A valine on a strand of the target, an archaeal cytidine deaminase from Thermoprotei, meets a cluster of phenylalanines from the starting antibody Fv. All structures and outcomes here come from computational prediction, not measurement.

Target sequence: MDELIEKAIKLAKDYLKNSYSPYSGVKVTSVAITSSGEMFTGVNVENSSYGLSMCAERVAIFKAVSEGHRDIKTVVIVSNRAGFTYPCGACLQVMSEFNVETVVVTSPNGEVRVHRLSELFPMPFKLK

Starting design: VH: QITLKESGPTLVKPTQTLTLTCTVSGFSLTKYAVHWIRQPPGKALEWLGVIYQADDKRYNAAFMSRLTITKDNSKNQVVLTMNNMDPVDTATYYCARQPSIETPLDYWGQGTLVTVSS VL: DIQMTQSPSSLSASVGDRVTITCKASQDVFFFVAWYQQKPGKAPKLLIYDAEKLQTGVPDRFSGSGYGTDFTFTISSLQPEDIATYFCQQNLTSPKTFGQGTKLEIK

Predicted complex (target, then binder):
């Protein structure tokens, strides 16, 4: 396992406790990693009006962008949910906006899958 | 123009310490990791280690007991130190740049042949 | 450590031929594989990264593919200047191991 991906998974696991998920009980942490290796965490934040809920991936990316980093290369996703937790379409579109190349998904049993963003989201919406 | 250049002694006696300097130009050591790789004559490339932007290091376990990599960002220099040289350590030594996380080595130095013999 | 095993060790082909070299990783490396060209007396030159992406300035007759443990490097139409030794490398984890190389000669 790459040292940075392994560190990001460990960091994401530690942050699962910070998830705000009273409605589903599904805890998700994401780590956005810049091309130079800087890491930004996000957790899912649910809302009783479900349309206001925010995915961990988007929280992580928005934090990185707010700190002046638009060169996000890799996004790591960790969840307490059984199986692999893949990003939703809204998160994939946000990843495409910032030219994310690599998406890492994990399972609670320690399995890891690594995907190109283009595999998960081949035809993103683009403006001119 | 991105360049890396290895410098140091070309002949070392057994048991002595080898010190090689990689001088870089066209990029900052605060933004790019640098690796050391060697190639014994007629043999495969052997990865030795890396120093990352924030000074964390990784070494090949086979060499870890006698290998040190350091850098000076202001001098654009990465230094390899290898103790207790043996004739089997005769090789061409390269430094090479890693442009971003999870990527391979896009620019290499020309290499320097180090011969270990009495 | 992850072992990278190349096949074949050496290869002769004619100008214009399609050339294929394979590399097998001892463990899953996903797509974190690179291919290098090394001419005699020279440093390696990066050709392919992330298993399939072409490095800037590299002719498009070079290509790569693979995921997991099995990787393929292809020269679609061999040119005289392609005489070299070719290496794969996994760059997933330290040590970032190289294959033993494939020496390519022109008939």
């Amino acid at each position: 396992m790459d040292e940075l991906i392994e560190k990001a998974i460990k960091l994401a696991k530690d942050y699962l406790k910070n998830s705000y998920s009273p409605y589903s009980g599904v805890k998700v942490t994401s780590v956005a990693i810049t091309s130079s290796g800087e890491m930004f965490t996000g957790v899912n934040v649910e809302n009783s009006s479900y349309g206001l809920s925010m995915c961990a991936e988007r929280v992580a990316i928005f934090k990185a962008v707010s700190e002046g980093h638009r060169d996000i290369k890799t996004v790591v996703i960790v969840s307490n949910r059984a199986g692999f937790t893949y990003p939703c379409g809204a998160c994939l579109q946000v990843m495409s906006e910032f030219n994310v190349e690599t998406v890492v998904v994990t399972s609670p049993n320690g399995e890891v899958r690594v995907h190109r963003l283009s595999e998960l989201f081949p035809m993103p919406f683009k403006l001119k | 123009q991105i360049t890396l250049k290895e410098s140091g002694p070309t002949l070392v006696k057994p048991t002595q310490t080898l010190t090689l300097t990689c001088t870089v130009s066209g990029f900052s050591l605060t933004k790019y990791a640098v690796h050391w790789i060697r190639q014994p004559p007629g043999k495969a490339l052997e990865w030795l280690g890396v120093i990352y932007q924030a000074d964390d290091k990784r070494y090949n376990a086979a060499f870890m007991s006698r290998l040190t990599i350091t850098k000076d960002n202001s001098k654009n220099q990465v230094v390899l130190t290898m103790n207790n040289m043996d004739p089997v350590d005769t090789a061409t030594y390269y430094c090479a740049r890693q442009p971003s996380i999870e990527t391979p080595l896009d620019y290499w130095g020309q290499g320097t042949l180090v011969t270990v013999s009495s | 450590d992850i072992q990278m095993t190349q096949s074949p060790s050496s290869l002769s082909a004619s100008v214009g031929d399609r050339v294929t070299i394979t590399c097998k990783a001892s463990q899953d490396v996903f797509f974190f594989v690179a291919w290098y060209q090394q001419k005699p007396g020279k440093a390696p030159k990066l050709l392919i990264y992330d298993a399939e992406k072409l490095q800037t300035g590299v002719p498009d007759r070079f290509s790569g593919s693979g995921y997991g443990t099995d990787f393929t490097f292809t020269i679609s139409s061999l040119q005289p200047e392609d005489i070299a030794t070719y290496f794969c490398q996994q760059n997933l984890t330290s040590p970032k191991t190289f294959g033993q190389g494939t020496k390519l000669e022109i008939k």

Numbering runs sequentially along each chain. Binder residues are marked VH or VL, and unmarked residues, such as that valine, V114, are the target's. Each design is made from and compared with the incumbent, the best so far.

## Design 1

Problem: In CDR-H3, VH E102 rests against I5 and hydrogen-bonds to T74. What does VH E102R do?

Solution: Predicted affinity is lower, and no reliable pose emerges. A long, positive side chain may be unwelcome near K73.

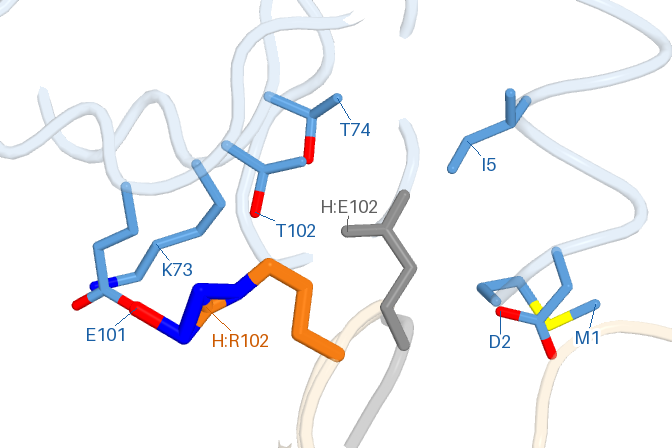
VH E102R near I5, K73 and T74, with the old side chain gray, the new orange and target residues blue. Only one of the repeated predictions is pictured each time, with dashes for its possible hydrogen bonds; some don't hold up in repeat predictions, and the text doesn't count them.

## Design 2

Problem: VH R58 in CDR-H2 forms a salt bridge with E3, and VL F32 in CDR-L1 contacts V114. How does VH R58K/VL F32L fare?

Solution: Predicted affinity is far lower, without a dependable pose. Charge and hydrophobicity are conserved, so reach or shape may matter at either position.

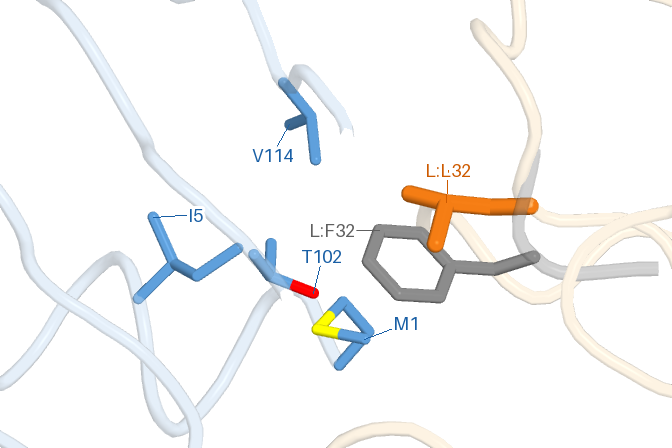
VL F32L with M1, I5, T102 and V114.

## Design 3

Problem: VH E102V puts a small hydrophobic residue where glutamate meets I5 and T74. What follows?

Solution: Predicted affinity is about the same, so the incumbent stays. Valine contacts D2 and I5, perhaps offsetting the loss of the T74 hydrogen bond, the VH I101 bond to K73 and the VL K53 salt bridge with E101.

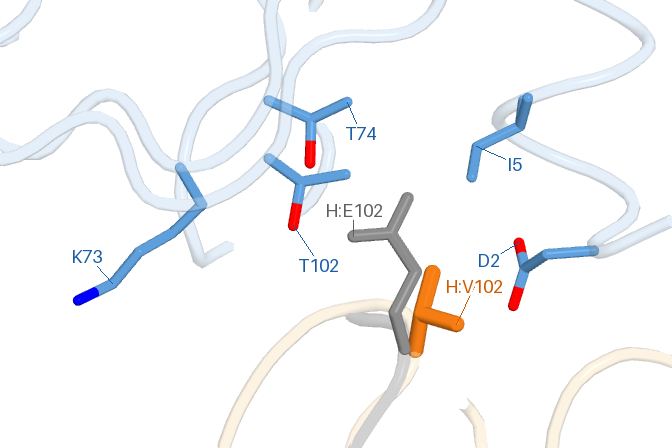
VH E102V with D2, I5 and T74.

## Design 4

Problem: VH T103 in CDR-H3 only grazes K73. What comes of VH T103Y?

Solution: Predicted affinity is essentially unchanged, and the mutation is dropped. The ring finds no lasting target contact, which probably explains why it adds nothing.

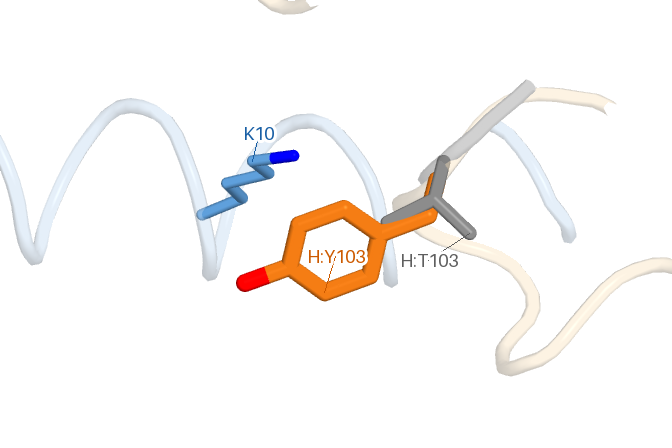
VH T103Y near K10, with the old binder overlaid on the new pose.

## Design 5

Problem: VH Q53 in CDR-H2 brushes S36, while VL F30 in CDR-L1 lies against V112 and V114. What does VH Q53T/VL F30V do?

Solution: The pair has far lower predicted affinity and no trustworthy pose. Valine may be too short to cover this hydrophobic strand, though neither mutation is tested alone.

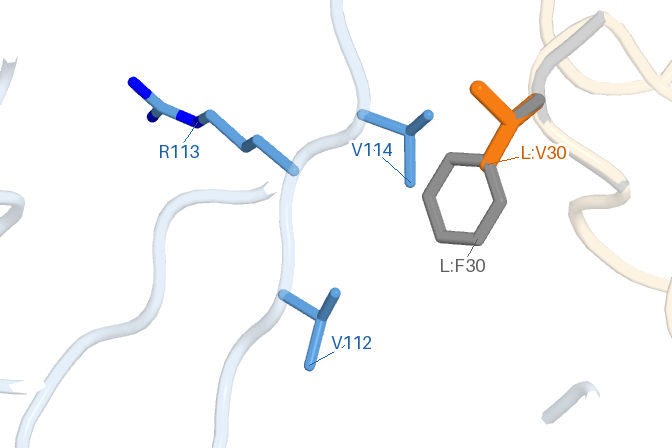
VL F30V on the earlier pose, with V112, R113 and V114.

## Design 6

Problem: VH D56 in CDR-H2 skims K7. VH I101 in CDR-H3 nestles among L4, I33, S35 and K73, its backbone hydrogen-bonding to the last two. How does VH D56G/I101V compare?

Solution: Predicted affinity is far lower, and the binder's placement is uncertain. Valine may underfill the patch, or glycine may loosen CDR-H2.

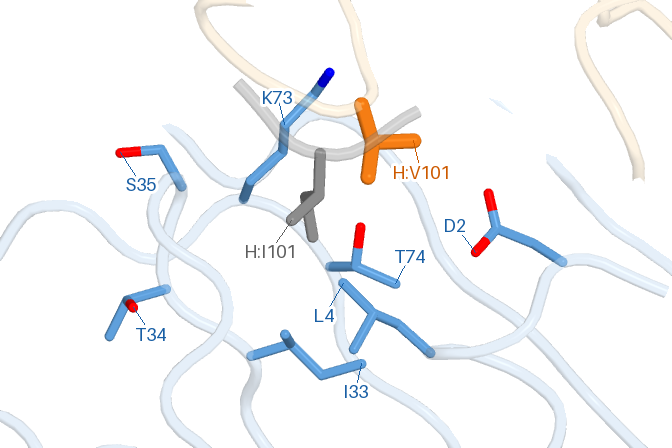
VH I101V on the earlier pose, with L4, I33, S35 and K73.

## Design 7

Problem: VH Q53L/I101K changes the glutamine beside S36 and the isoleucine against L4 and I33. What happens?

Solution: Far lower predicted affinity results, with no reliable pose. Placing lysine's charge among hydrophobic residues is plausibly costly, although the leucine may contribute.

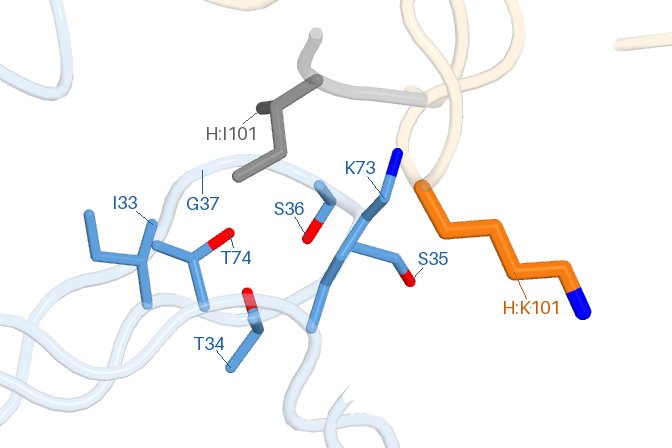
VH I101K on the earlier pose, with I33, S35 and K73.

## Design 8

Problem: In CDR-L1, VL F31 lies along V114, H115 and R116, and VL F32 touches V114. What does VL F31M/F32W do?

Solution: Predicted affinity is lower. The binder docks differently, with methionine grazing D14 and tryptophan against K7, K10 and L11. The phenylalanines together seem to fit the strand better.

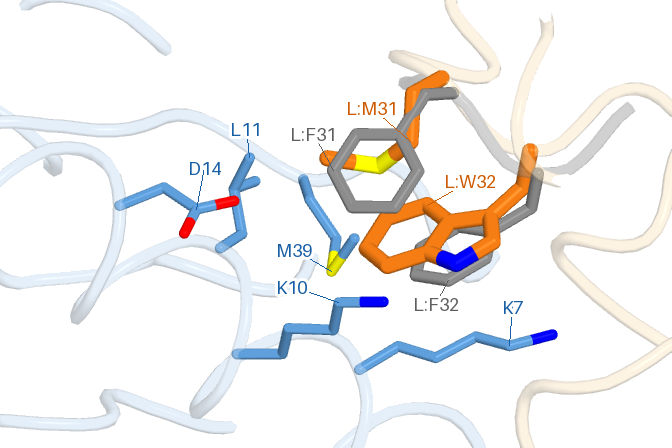
VL F31M/F32W with K7, K10, L11 and D14, the old binder overlaid on the new pose.

## Design 9

Problem: VL S94 in CDR-L3 hydrogen-bonds to E3. How does VL S94L fare?

Solution: This mutation alone leaves predicted affinity far lower, with no dependable pose. Leucine lacks the hydroxyl and probably crowds the target's acidic N-terminus.

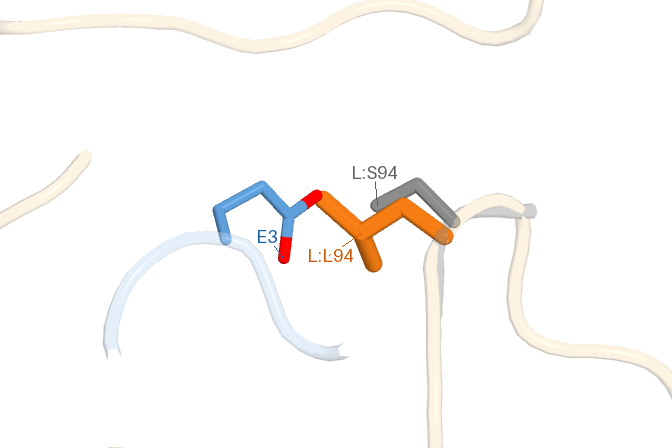
VL S94L on the earlier pose, beside E3.

## Design 10

Problem: VH I101 contacts L4, I33, S35 and K73. What follows from VH I101P, which removes its backbone NH?

Solution: Predicted affinity is about level, and the incumbent stays. Proline meets E6 in a different pose, so the tie does not show that it suits the original patch.

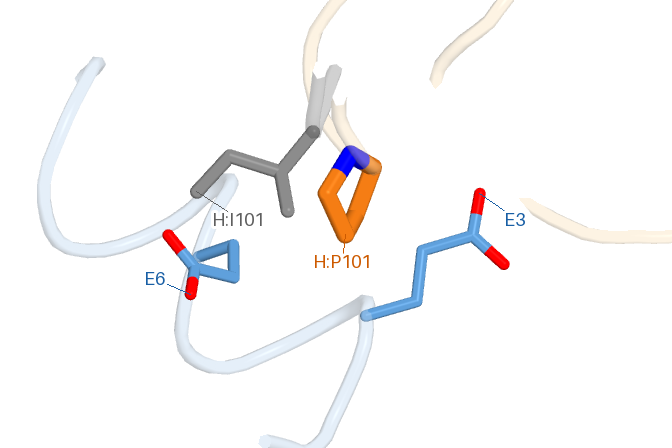
VH I101P with E3 and E6, the old binder overlaid on the new pose.

## Design 11

Problem: VH A54 in CDR-H2 has no stable target contact, and VL N91 in CDR-L3 brushes D2. What does VH A54N/VL N91M do?

Solution: Predicted affinity is higher, making this the incumbent. Asparagine only grazes M1 and methionine holds no contact, but VH Y52 now rests on D2 and VL S94 gains a backbone hydrogen bond to it. The benefit may be indirect and cannot be assigned to either mutation.

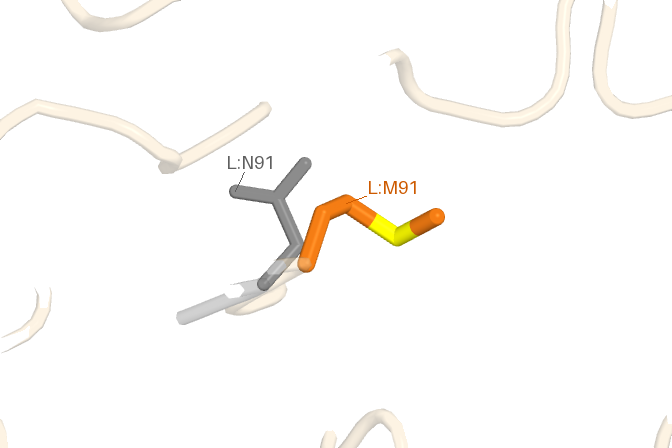
VL N91M, with no target residue close enough to draw.

## Design 12

Problem: VH D56 now lightly touches M1. How does VH D56W compare?

Solution: Predicted affinity is far lower. Tryptophan meets E3 and VH Q53 meets S36, but D2 loses its VH Y52 contact and a VL S94 hydrogen bond, and VH I101 no longer presses against S35. The bulky ring likely disturbs more valuable contacts than it makes.

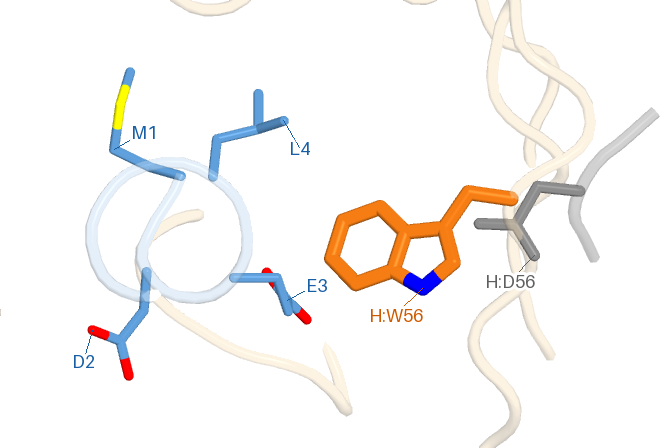
VH D56W with M1, D2, E3 and L4.

## Design 13

Problem: VH T103S removes a methyl group from the threonine grazing K73. What happens?

Solution: Higher predicted affinity makes this the incumbent. Serine still only grazes K73, so its own contacts do not explain the gain. Elsewhere, VH N54 sits against M1 and VH D56 hydrogen-bonds to the M1 backbone, suggesting a subtle resettling.

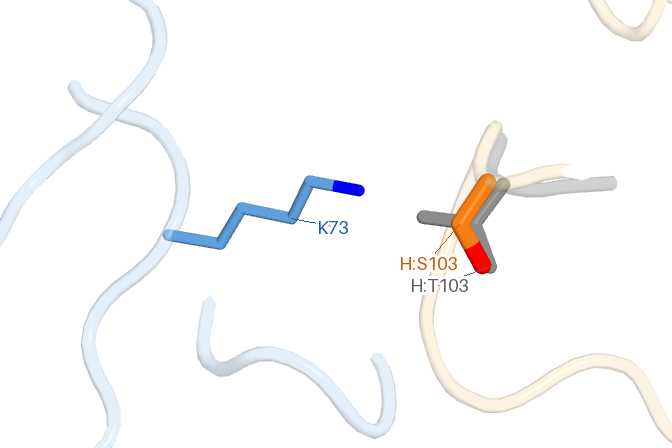
VH T103S beside K73.

## Design 14

Problem: VH Y52 in CDR-H2 contacts M1 and hydrogen-bonds to D2, while VL E52 in CDR-L2 forms a salt bridge with R116. What does VH Y52R/VL E52K do?

Solution: Predicted affinity is lower. Arginine scarcely reaches D2, lysine lies against the positive R116, and VH I101 loses its packing with S35. Both repulsion and lost packing may contribute.

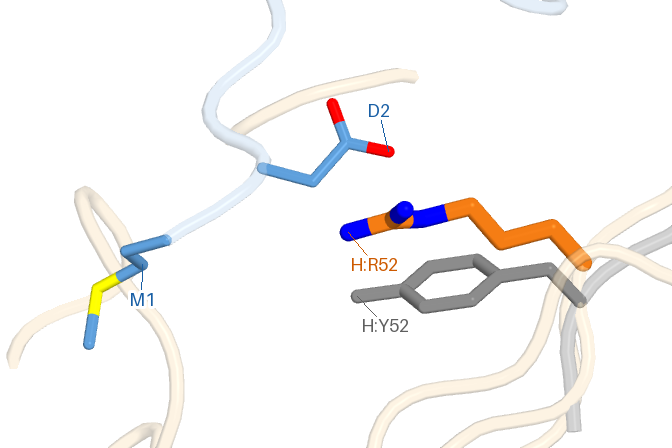
VH Y52R with M1 and D2.

## Design 15

Problem: VL F32 now contacts I5 and V114, and VL S94 bonds to D2 through backbone and side chain. How does VL F32N/S94K fare?

Solution: Predicted affinity comes out far lower, with no reliable pose. Asparagine gives up hydrophobic surface, and lysine, like leucine before it, may be too large despite its complementary charge.

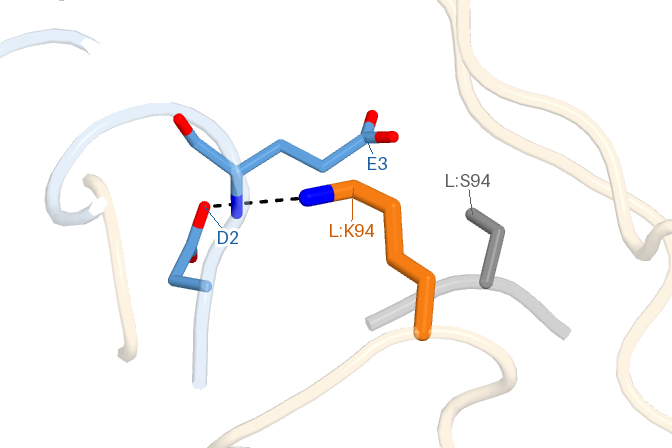
VL S94K with D2 and E3.

## Design 16

Problem: VH Y52 hydrogen-bonds to D2 and, like VH N54, rests against M1. What comes of VH Y52F/N54Q?

Solution: The result is far lower predicted affinity. The pose shifts, phenylalanine merely brushes E3, glutamine keeps no contact, and the VL K96 salt bridge moves from D2 to E3. The missing hydroxyl, the longer amide or both could be responsible.

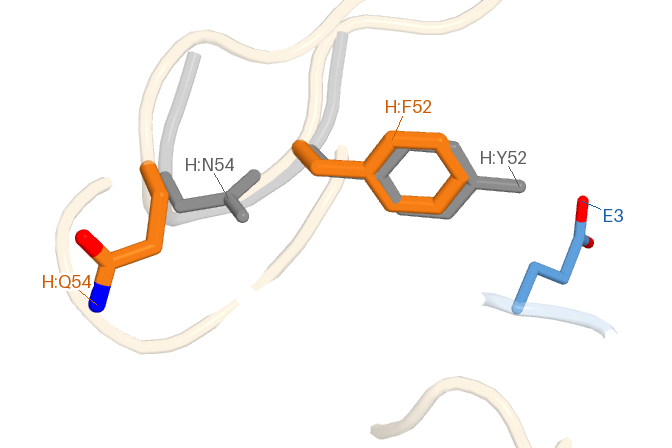
VH Y52F/N54Q near E3, with the old binder overlaid on the new pose.

## Design 17

Problem: VH Y52 and VL S94 both hydrogen-bond to D2. What does VH Y52H/VL S94D do?

Solution: Predicted affinity is far lower. In a different pose, histidine has no lasting contact and aspartate sits near the negative E3. Repulsion and the loss of bonds to D2 are likely causes.

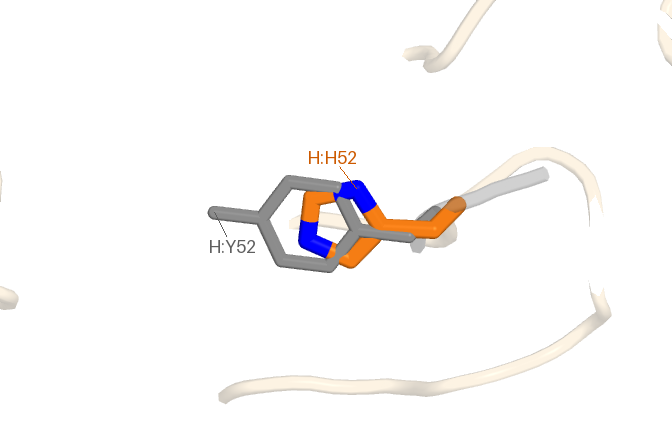
VH Y52H, with the old binder overlaid on the new pose and no target residue close enough to draw.

## What the target wants

Design 13 is best overall, carrying VH A54N/T103S and VL N91M. Its predicted affinity is far higher than the start's, and its modelled interface is moderately confident.

Final design: VH: QITLKESGPTLVKPTQTLTLTCTVSGFSLTKYAVHWIRQPPGKALEWLGVIYQNDDKRYNAAFMSRLTITKDNSKNQVVLTMNNMDPVDTATYYCARQPSIESPLDYWGQGTLVTVSS VL: DIQMTQSPSSLSASVGDRVTITCKASQDVFFFVAWYQQKPGKAPKLLIYDAEKLQTGVPDRFSGSGYGTDFTFTISSLQPEDIATYFCQQMLTSPKTFGQGTKLEIK

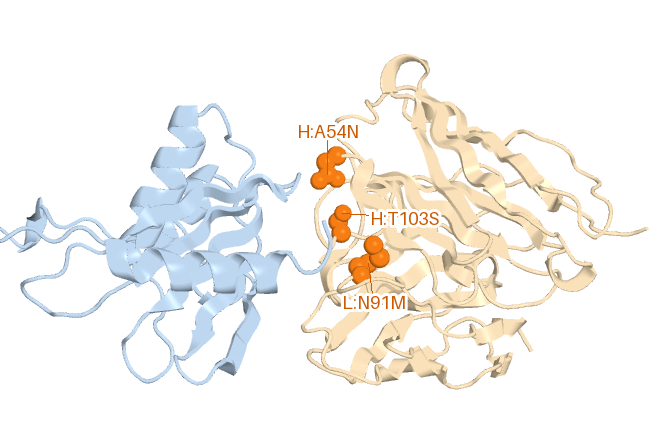
The final complex, target pale blue and binder pale orange, with side chains that differ from the start as orange spheres.

At the target's N-terminus, the predictions favor polar partners: VH Y52, a small VL S94 and a positive VL K96 around D2, with VH N54 and VH D56 beside M1. Along V112 to R116, they favor aromatic VL F30, VL F31 and VL F32, with acidic VL E52 facing R116. In this pose, hydrophobic VH I101 fills the patch by L4 and I33, and serine does best of the residues tried at VH 103.

The predictions disfavor leucine at VL 94, tryptophan at VH 56 and arginine at VH 102. They also argue against replacing VH Y52 or the CDR-L1 phenylalanines, though that evidence comes only from paired mutations.